The target is a HicA family toxin of a type II toxin-antitoxin system from Chloroflexota.

Target sequence: MGQKEKIIAQIRQNPQKVTFSTLEKLLTWYQFDKRPGKGSHFIFKRRTASRTFRFTIVKPHGGRKYVSAEAVDEVLQAVDELEALGLGLQD

Starting nanobody, numbered sequentially along its chain: QVQLQESGGGLVMTGGSLRLSCAVSGRFLDALNVAWFRQAPGKEREFVSGMRWRDDSTYSADSVKDRFTISRDKTKNTVYLQMNSLKPEDTAVYYCAAVYGRGIGYILVPAMLAYWGQGTQVTVSS

Modelled complex:
């Protein structure tokens, strides 16, 4: 099992304890483009033949370590859809 | 996005047979890999048998490969585990699990599976 696959498995096992940097790495592996939004918000976007995937994700601050579990779950659903479409990770 | 429901467990004598069923629903089923895992009391969940939905390629753990057969019915979206020559060490809760992706290698370790059923108990008595 490769390093990327191990990190994905860890995220699936505990979506409540995912850092912004870990989620950013995952989105980068799935070819999302990152740009800053307002305040601590970041916009991640990937355009495909079937649809455009877009997330606005809040980088934690004020002593918080983890992104919201809801944001992680939404990203994982997109990862599942990209894998189902053959647009996921390459071997 | 994918829901799995196991059925067919029960009590059986050593040497007997059972067939487990896993009803699968959701989107993009043609891209799914499905596997059976089992968990005996006090042990970690272990891989039993798996298949790739797209081409029916299969892989089974060495301990069961001569006795257990995974198959499916596309018209019912159901995966089966035919268990023959059952032994007391086969006693466990059996789980159906799934993940999208390439190849059977994705389904050998529980941590790689995204979707899980609730399990069905199989008890093999002497």
């Amino acid at each position: 099992m490769g390093q990327k696959e191990k990190i994905i498995a860890q995220i699936r096992q505990n979506p409540q304890k995912v850092t912004f940097s870990t989620l950013e790495k995952l989105l980068t592996w799935y070819q999302f483009d990152k740009r800053p939004g307002k305040g601590s918000h970041f916009i991640f976007k990937r355009r495909t033949a079937s649809r455009t995937f877009r997330f606005t994700i809040v980088k934690p601050h004020g002593g918080r370590k983890y992104v919201s579990a809801e944001a992680v779950d939404e990203v994982l659903q997109a990862v599942d859809e990209l894998e189902a479409l053959g647009l996921g990770l390459q071997d | 996005q994918v829901q799995l429901q196991e059925s067919g467990g029960g009590l059986v004598m050593t040497g007997g047979s059972l067939r487990l069923s896993c009803a699968v629903s959701g989107r993009f089923l043609d891209a799914l890999n499905v596997a059976w895992f089992r968990q005996a009391p006090g042990k970690e969940r272990e891989f039993v048998s798996g298949m790739r939905w797209r081409d029916d390629s299969t892989y089974s753990a060495d301990s069961v490969k001569d006795r257990f057969t995974i198959s499916r019915d596309k018209t019912k979206n159901t995966v089966y585990l035919q268990m023959n020559s059952l032994k007391p060490e086969d006693t466990a809760v059996y789980y159906c699990a799934a993940v999208y992706g390439r190849g059977i290698g994705y389904i050998l370790v529980p941590a790689m599976l995204a979707y899980w059923g609730q399990g069905t108990q199989v008890t093999v008595s002497s």

All structures and binding effects described here are computational predictions, with no experimental measurements behind them.

## Variant 1: G101D and L113A

The first variant makes two mutations in the binder's CDR3, G101D and L113A, and computed binding goes down. In the starting design, Gly101 only grazes the target's Glu83, and Leu113 has no consistent contact with the target. The variant cannot be placed on the target with confidence, so there are no new contacts to inspect. An aspartate beside Glu83 could be repelled, and losing either a flexible glycine or a bulky leucine could reshape the loop. The starting sequence remains the working design.

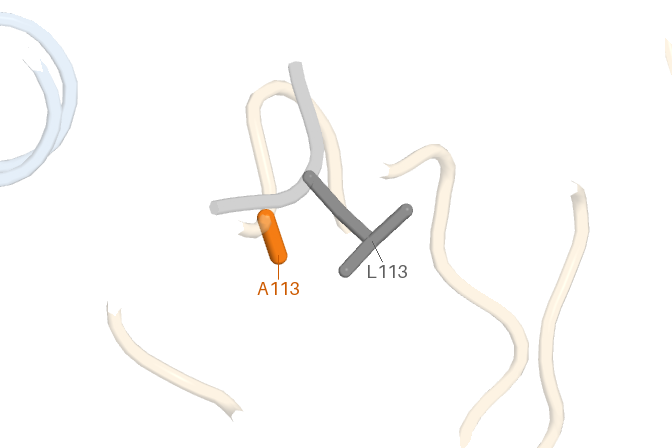
The L113A site, with no target residue near enough to draw; in the close-ups, the old side chain is gray, the new one orange and target residues blue. These views use one predicted model apiece and draw its polar contacts as dashes; the discussion ignores those that don't recur across predictions.

## Variant 2: M112F and A114D

With M112F and A114D, both in CDR3, predicted affinity is lower. The binder's Met112 rests against the target's Met1 and Glu5, and its Ala114 against the target's Arg12. An aspartate might seem a natural partner for that arginine, but the target's acidic Asp80 is also nearby, and a rigid phenylalanine may fit poorly where methionine can bend. Without a reliable model of the complex, these remain possibilities. Neither mutation is kept.

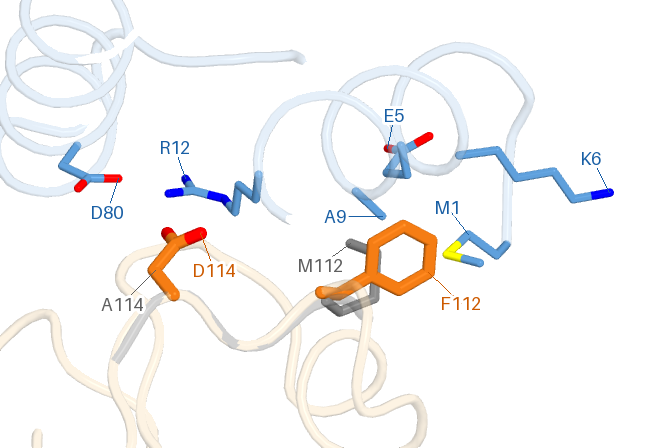
M112F and A114D laid onto the earlier design's pose, with target residues Met1, Glu5, Lys6, Ala9, Arg12 and Asp80.

## Variant 3: G105S and M112L

Next come G105S and M112L in CDR3, and computed binding goes up. The binder's Leu112 keeps methionine's contacts with the target's Met1 and Glu5 and also reaches Ile8 and Ala9 on the helix near the N-terminus. A compact, branched hydrocarbon plausibly suits this small nonpolar patch. Its neighbors adjust as well: the binder's Ala111 now lies against the target's Ala9 and Gln13, while Ala114 loses its packing on Arg12.

Ser105, like the glycine before it, has no lasting contact with the target. The contacts therefore point toward the leucine, although an effect of serine on the loop cannot be excluded. Both mutations enter the working design.

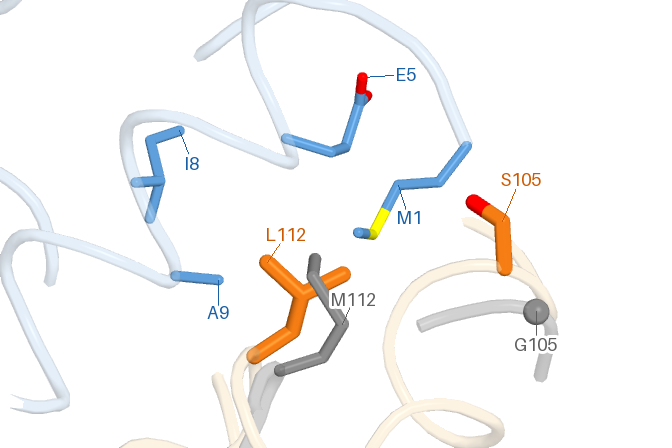
M112L and G105S, with target residues Met1, Glu5, Ile8 and Ala9.

## Variant 4: Y100T and Y115G

Replacing two CDR3 tyrosines through Y100T and Y115G gives what is expected to be a much weaker binder. Both face the target's C-terminal helix, where the binder's Tyr100 lies across Asp80, Glu83 and Ala84 and its Tyr115 hydrogen-bonds to Asp80. Threonine covers far less surface than an aromatic ring, and glycine has no side chain to offer. The variant finds no dependable pose, probably because so much of that coverage is removed at once. The working design is unchanged.

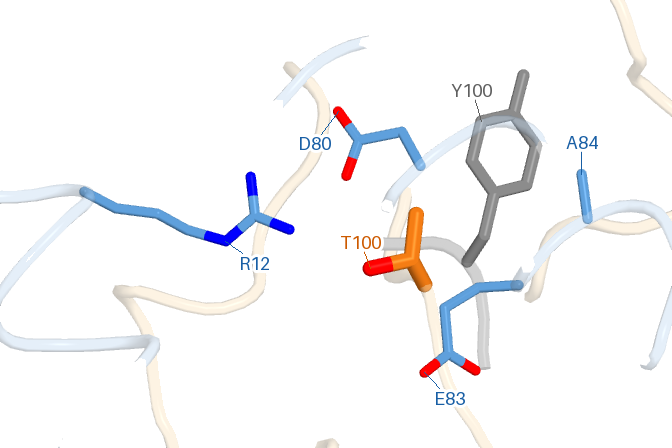
Y100T, with target residues Arg12, Asp80, Glu83 and Ala84.

## Variant 5: V99S and G103T

For the CDR3 pair V99S and G103T, predicted affinity is much higher. The binder's Gly103 had no stable contact, whereas Thr103 both packs against the target's Glu5 and hydrogen-bonds to it. Ser105, already in the binder, now also hydrogen-bonds to Glu5 and touches the target's Met1. Short hydroxyl side chains are good donors to a carboxylate, and together they may fasten this stretch of loop to the helix.

Position 99 does not engage the target as either valine or serine, so any contribution from it is presumably indirect. Both mutations are carried forward.

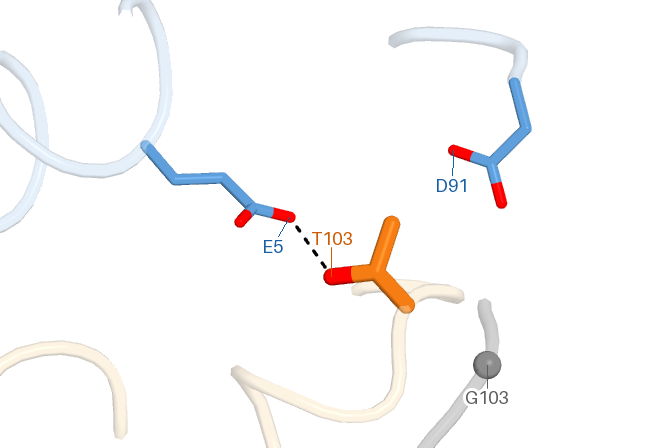
G103T, with target residues Glu5 and Asp91.

## Variant 6: A111L and Y115F

When A111L and Y115F are made together in CDR3, computed binding goes down sharply. The binder's Leu111 meets the same target residues as alanine did, Ala9 and Gln13, so its extra bulk brings no new partner. Tyr115 both packed on the target's Asp80 and hydrogen-bonded to it, while Phe115 lacks the hydroxyl and only brushes that residue here. The cost could come from the lost bond, from crowding at 111 that displaces the loop, or from both. The pair is discarded.

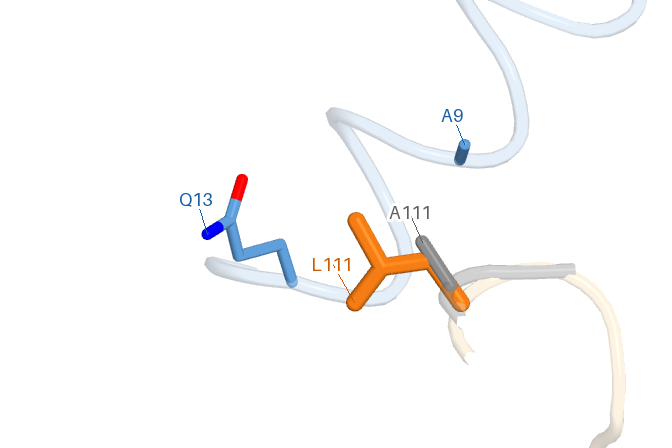
A111L, with target residues Ala9 and Gln13.

## Variant 7: Y100H and V109L

This variant carries Y100H and V109L in CDR3, and its predicted affinity is much lower. The binder's His100 still covers the target's Asp80, Glu83 and Ala84, and it adds hydrogen bonding to Asp80 through both backbone and side chain. Leu109 touches the target's Met1 just as valine did. Elsewhere, the binder's Ala114 gains contact with Asp80, and Ala31 in CDR1 loses contact with Ala84.

These modest shifts do not explain so large a drop, and they show that added hydrogen bonds need not improve a design. Neither mutation is adopted.

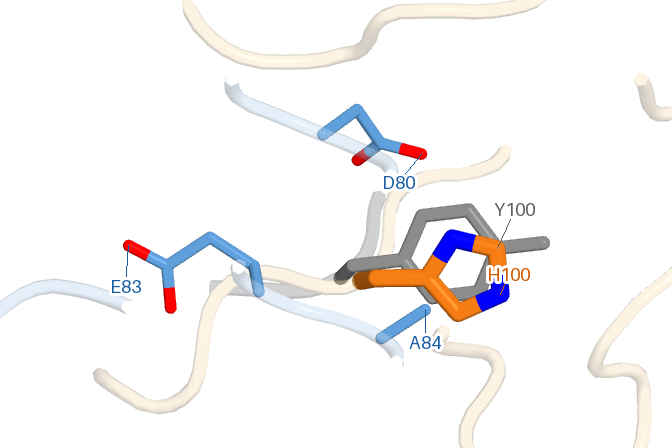
Y100H, with target residues Asp80, Glu83 and Ala84.

## Variant 8: G101N and Y115N

Asparagine goes into two CDR3 positions with G101N and Y115N, and the result is expected to be a far weaker binder. In the working design, Gly101 sits at the edge of the target's Glu83, and Tyr115 packs and hydrogen-bonds at the target's Asp80. No trustworthy complex emerges for the variant. Asparagine can donate a hydrogen bond, but it has neither the reach nor the broad face of tyrosine. This is also another loss involving Gly101, which may mean that the loop needs glycine there. The working design stands.

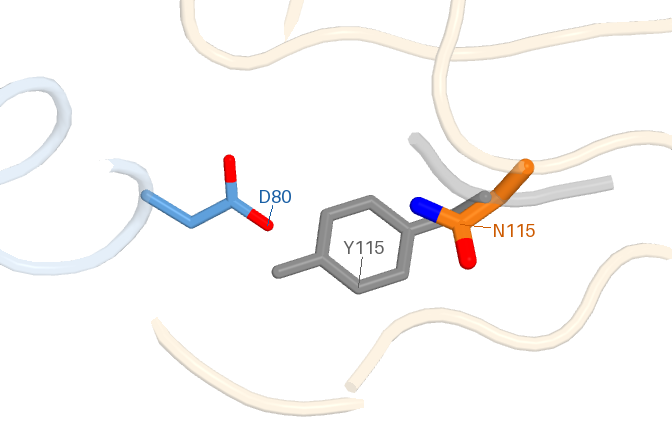
Y115N, with target residue Asp80.

## Variant 9: A31W and Y115K

Combining A31W in CDR1 with Y115K in CDR3 makes computed binding go down steeply. The binder's Ala31 sits against the target's Ala84, a close meeting of small side chains that may leave no room for tryptophan. Lysine at 115 could in principle pair with the target's Asp80, but it gives up the ring that packed there. The variant's placement is too uncertain to show whether such a salt bridge forms, and both mutations are dropped.

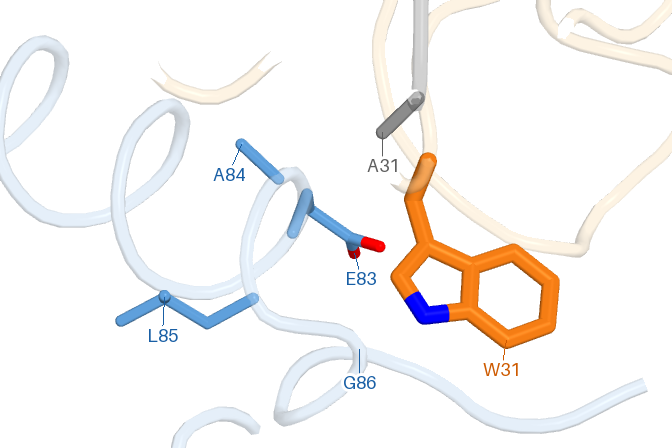
A31W, with target residues Glu83, Ala84, Leu85 and Gly86.

## Variant 10: L112Y and A114W

With large aromatics introduced into CDR3 by L112Y and A114W, predicted affinity is far lower. The binder's Leu112 fits against the target's Glu5, Ile8 and Ala9, while Ala114 only skims Arg12 and Asp80. That light contact might suggest space to fill, yet the enlarged loop has no convincing pose. Crowding is a reasonable guess, consistent with the earlier loss when phenylalanine occupied 112, though position 114 changed on both occasions. The working design keeps its leucine and alanine.

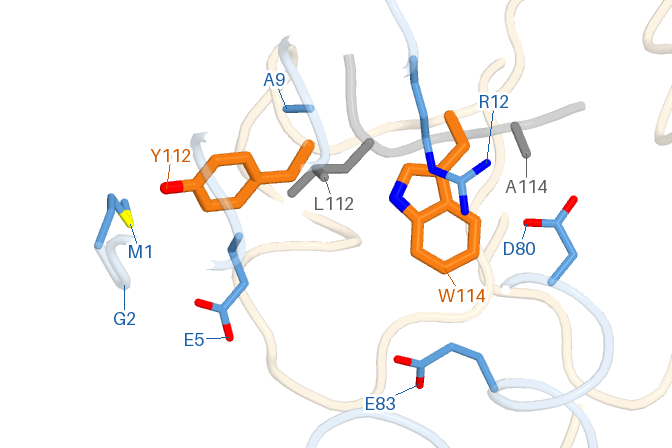
L112Y and A114W, with target residues Met1, Gly2, Glu5, Ala9, Arg12, Asp80 and Glu83.

## Variant 11: A31V and R102F

A31V in CDR1 and R102F in CDR3 yield a variant that is expected to be a weaker binder. Its Val31 preserves the contact with the target's Ala84. The binder's Arg102 formed a salt bridge with the target's Asp91 in the starting design, but in the working design it only grazes Glu83 and Gly86, and Phe102 likewise just reaches Glu83. The contacts say little about the decline. Removing a positive charge near an acidic surface may matter, as may the extra bulk at 31. Neither change is retained.

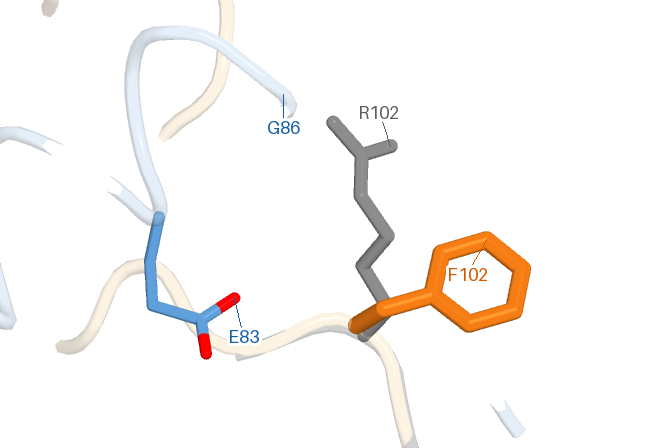
R102F, with target residues Glu83 and Gly86.

## Variant 12: Y100G and L112S

Computed binding goes down a long way with Y100G and L112S in CDR3. The binder's Tyr100 covered Asp80, Glu83 and Ala84 on one target helix, and its Leu112 covered Glu5, Ile8 and Ala9 on the other. Glycine and serine can replace little of that surface, and the variant has no well-defined position on the target. Stripping packing from both helices is the likely cause, though the share of each mutation is unknown. The working design stays as it is.

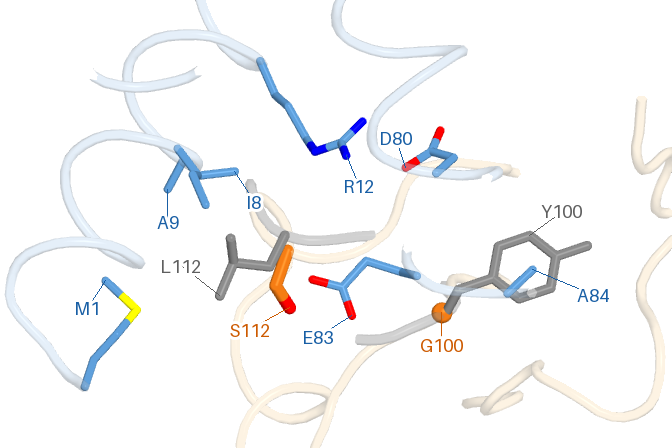
L112S and Y100G laid onto the earlier design's pose, with target residues Met1, Ile8, Ala9, Arg12, Asp80, Glu83 and Ala84.

## Variant 13: F28Y and Y115F

Here F28Y in CDR1 accompanies Y115F in CDR3, and predicted affinity is higher. The binder's Tyr28 keeps phenylalanine's packing on the target's Glu81, Ala84 and Leu85, and its new hydroxyl allows a hydrogen bond to Glu81. Phe115 gives up the hydrogen bond to the target's Asp80 but stays packed against it.

Y115F also appeared in variant 6, with the opposite outcome. The hydroxyl at 115 thus seems dispensable while the ring stays seated, which casts suspicion on A111L in that earlier loss. Whether Phe115 helps or is merely tolerated is unresolved. Both mutations join the working design.

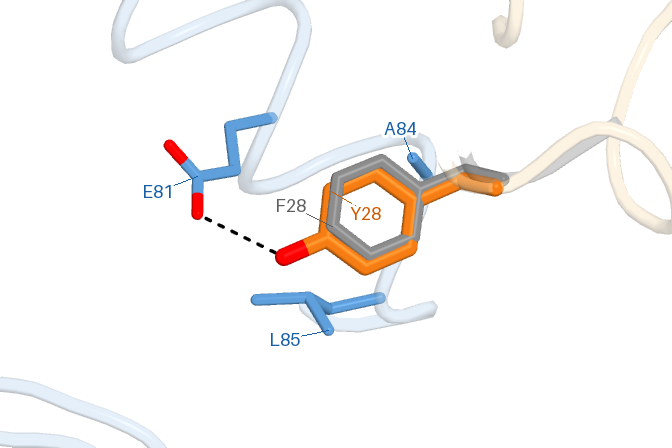
F28Y, with target residues Glu81, Ala84 and Leu85.

## Variant 14: Y100R and F115Y

After Y100R and F115Y in CDR3, the nanobody is expected to be a much weaker binder. Its Tyr100 lay over the target's Asp80, Glu83 and Ala84, with Phe115 against Asp80, and the variant cannot be docked reliably. Since tyrosine at 115 was compatible with earlier working designs, Arg100 is the likelier culprit. Its charge complements the acidic helix, but a long, flexible side chain may be a poor substitute for a flat ring. Both mutations are set aside.

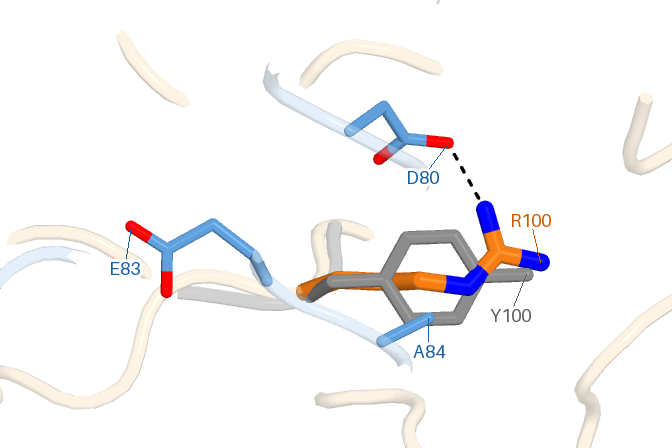
Y100R, with target residues Asp80, Glu83 and Ala84.

## Variant 15: T103F and S105G

The CDR3 mutations T103F and S105G leave predicted affinity much lower. The binder's Thr103 and Ser105 both hydrogen-bonded to the target's Glu5, with the serine also touching Met1. Neither Phe103 nor Gly105 holds a contact with the target, and the binder's Val109 comes away from Met1 too. This mirrors variant 5 and supports the idea that the hydroxyls hold this part of the loop in place. The working design retains threonine and serine.

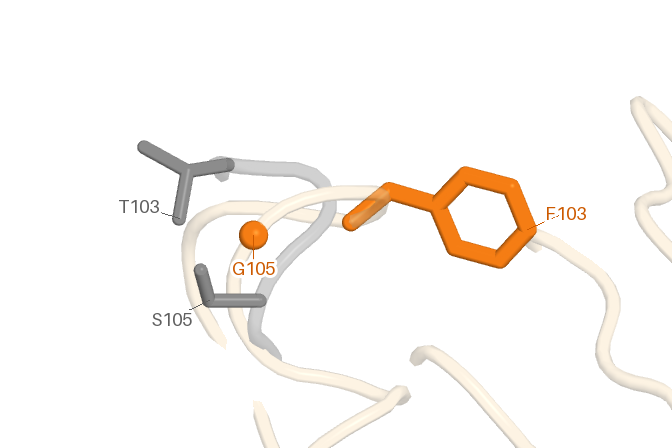
T103F and S105G, with the old binder laid onto the new pose and no target residue near enough to draw.

## Variant 16: Y100I and L112E

With Y100I and L112E in CDR3, computed binding goes down heavily. Isoleucine is hydrophobic but lacks the flat face that the binder's Tyr100 presents to the target's Asp80, Glu83 and Ala84. Glutamate at 112 would bring a charge to the target's nonpolar Ile8 and Ala9, next to the like-charged Glu5. No credible pose is found, so either mismatch could be responsible, and neither mutation is kept.

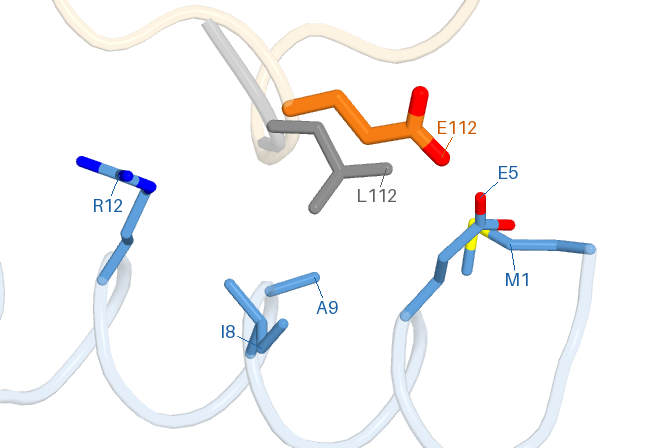
L112E laid onto the earlier design's pose, with target residues Met1, Glu5, Ile8, Ala9 and Arg12.

## What this target wants from a binder

The best design is variant 13, which carries F28Y, V99S, G103T, G105S, M112L and Y115F. Its predicted affinity is much higher than that of the starting nanobody, and its interface is modelled with confidence.

Final sequence: QVQLQESGGGLVMTGGSLRLSCAVSGRYLDALNVAWFRQAPGKEREFVSGMRWRDDSTYSADSVKDRFTISRDKTKNTVYLQMNSLKPEDTAVYYCAASYGRTISYILVPALLAFWGQGTQVTVSS

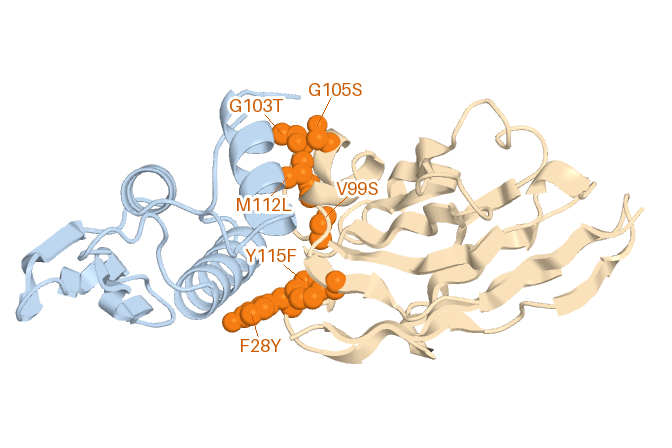
The whole final complex, with the target pale blue, the binder pale orange and side chains that differ from the start as orange spheres.

The predictions favor a binder that grips both the N-terminal and C-terminal helices of the target. On the first, they favor small hydroxyl side chains at binder positions 103 and 105 to hydrogen-bond with Glu5, leucine at 112 against Ile8 and Ala9, and a small alanine at 111 against Ala9 and Gln13. The binder's Tyr106 and Val109 add packing on the target's Glu5 and Met1, respectively.

On the second helix, they favor aromatic rings: the binder's Tyr100 across Asp80, Glu83 and Ala84, Tyr28 on Glu81, Ala84 and Leu85 with a hydrogen bond to Glu81, and phenylalanine or tyrosine at 115 against Asp80. The binder's Ala31 fits against the target's Ala84, and its Arg27 forms a salt bridge with the target's Glu81.

The predictions disfavor replacing the binder's Tyr100 or Gly101, removing the ring at 115, enlarging 31, 111 or 114, and putting aromatic or polar side chains at 112. Because mutations always came in pairs, these preferences are inferred and not isolated. Even on this acidic surface, the modelled gains come with close packing and well-placed hydroxyls, while neither variant that trades a ring for a positive charge improves the design.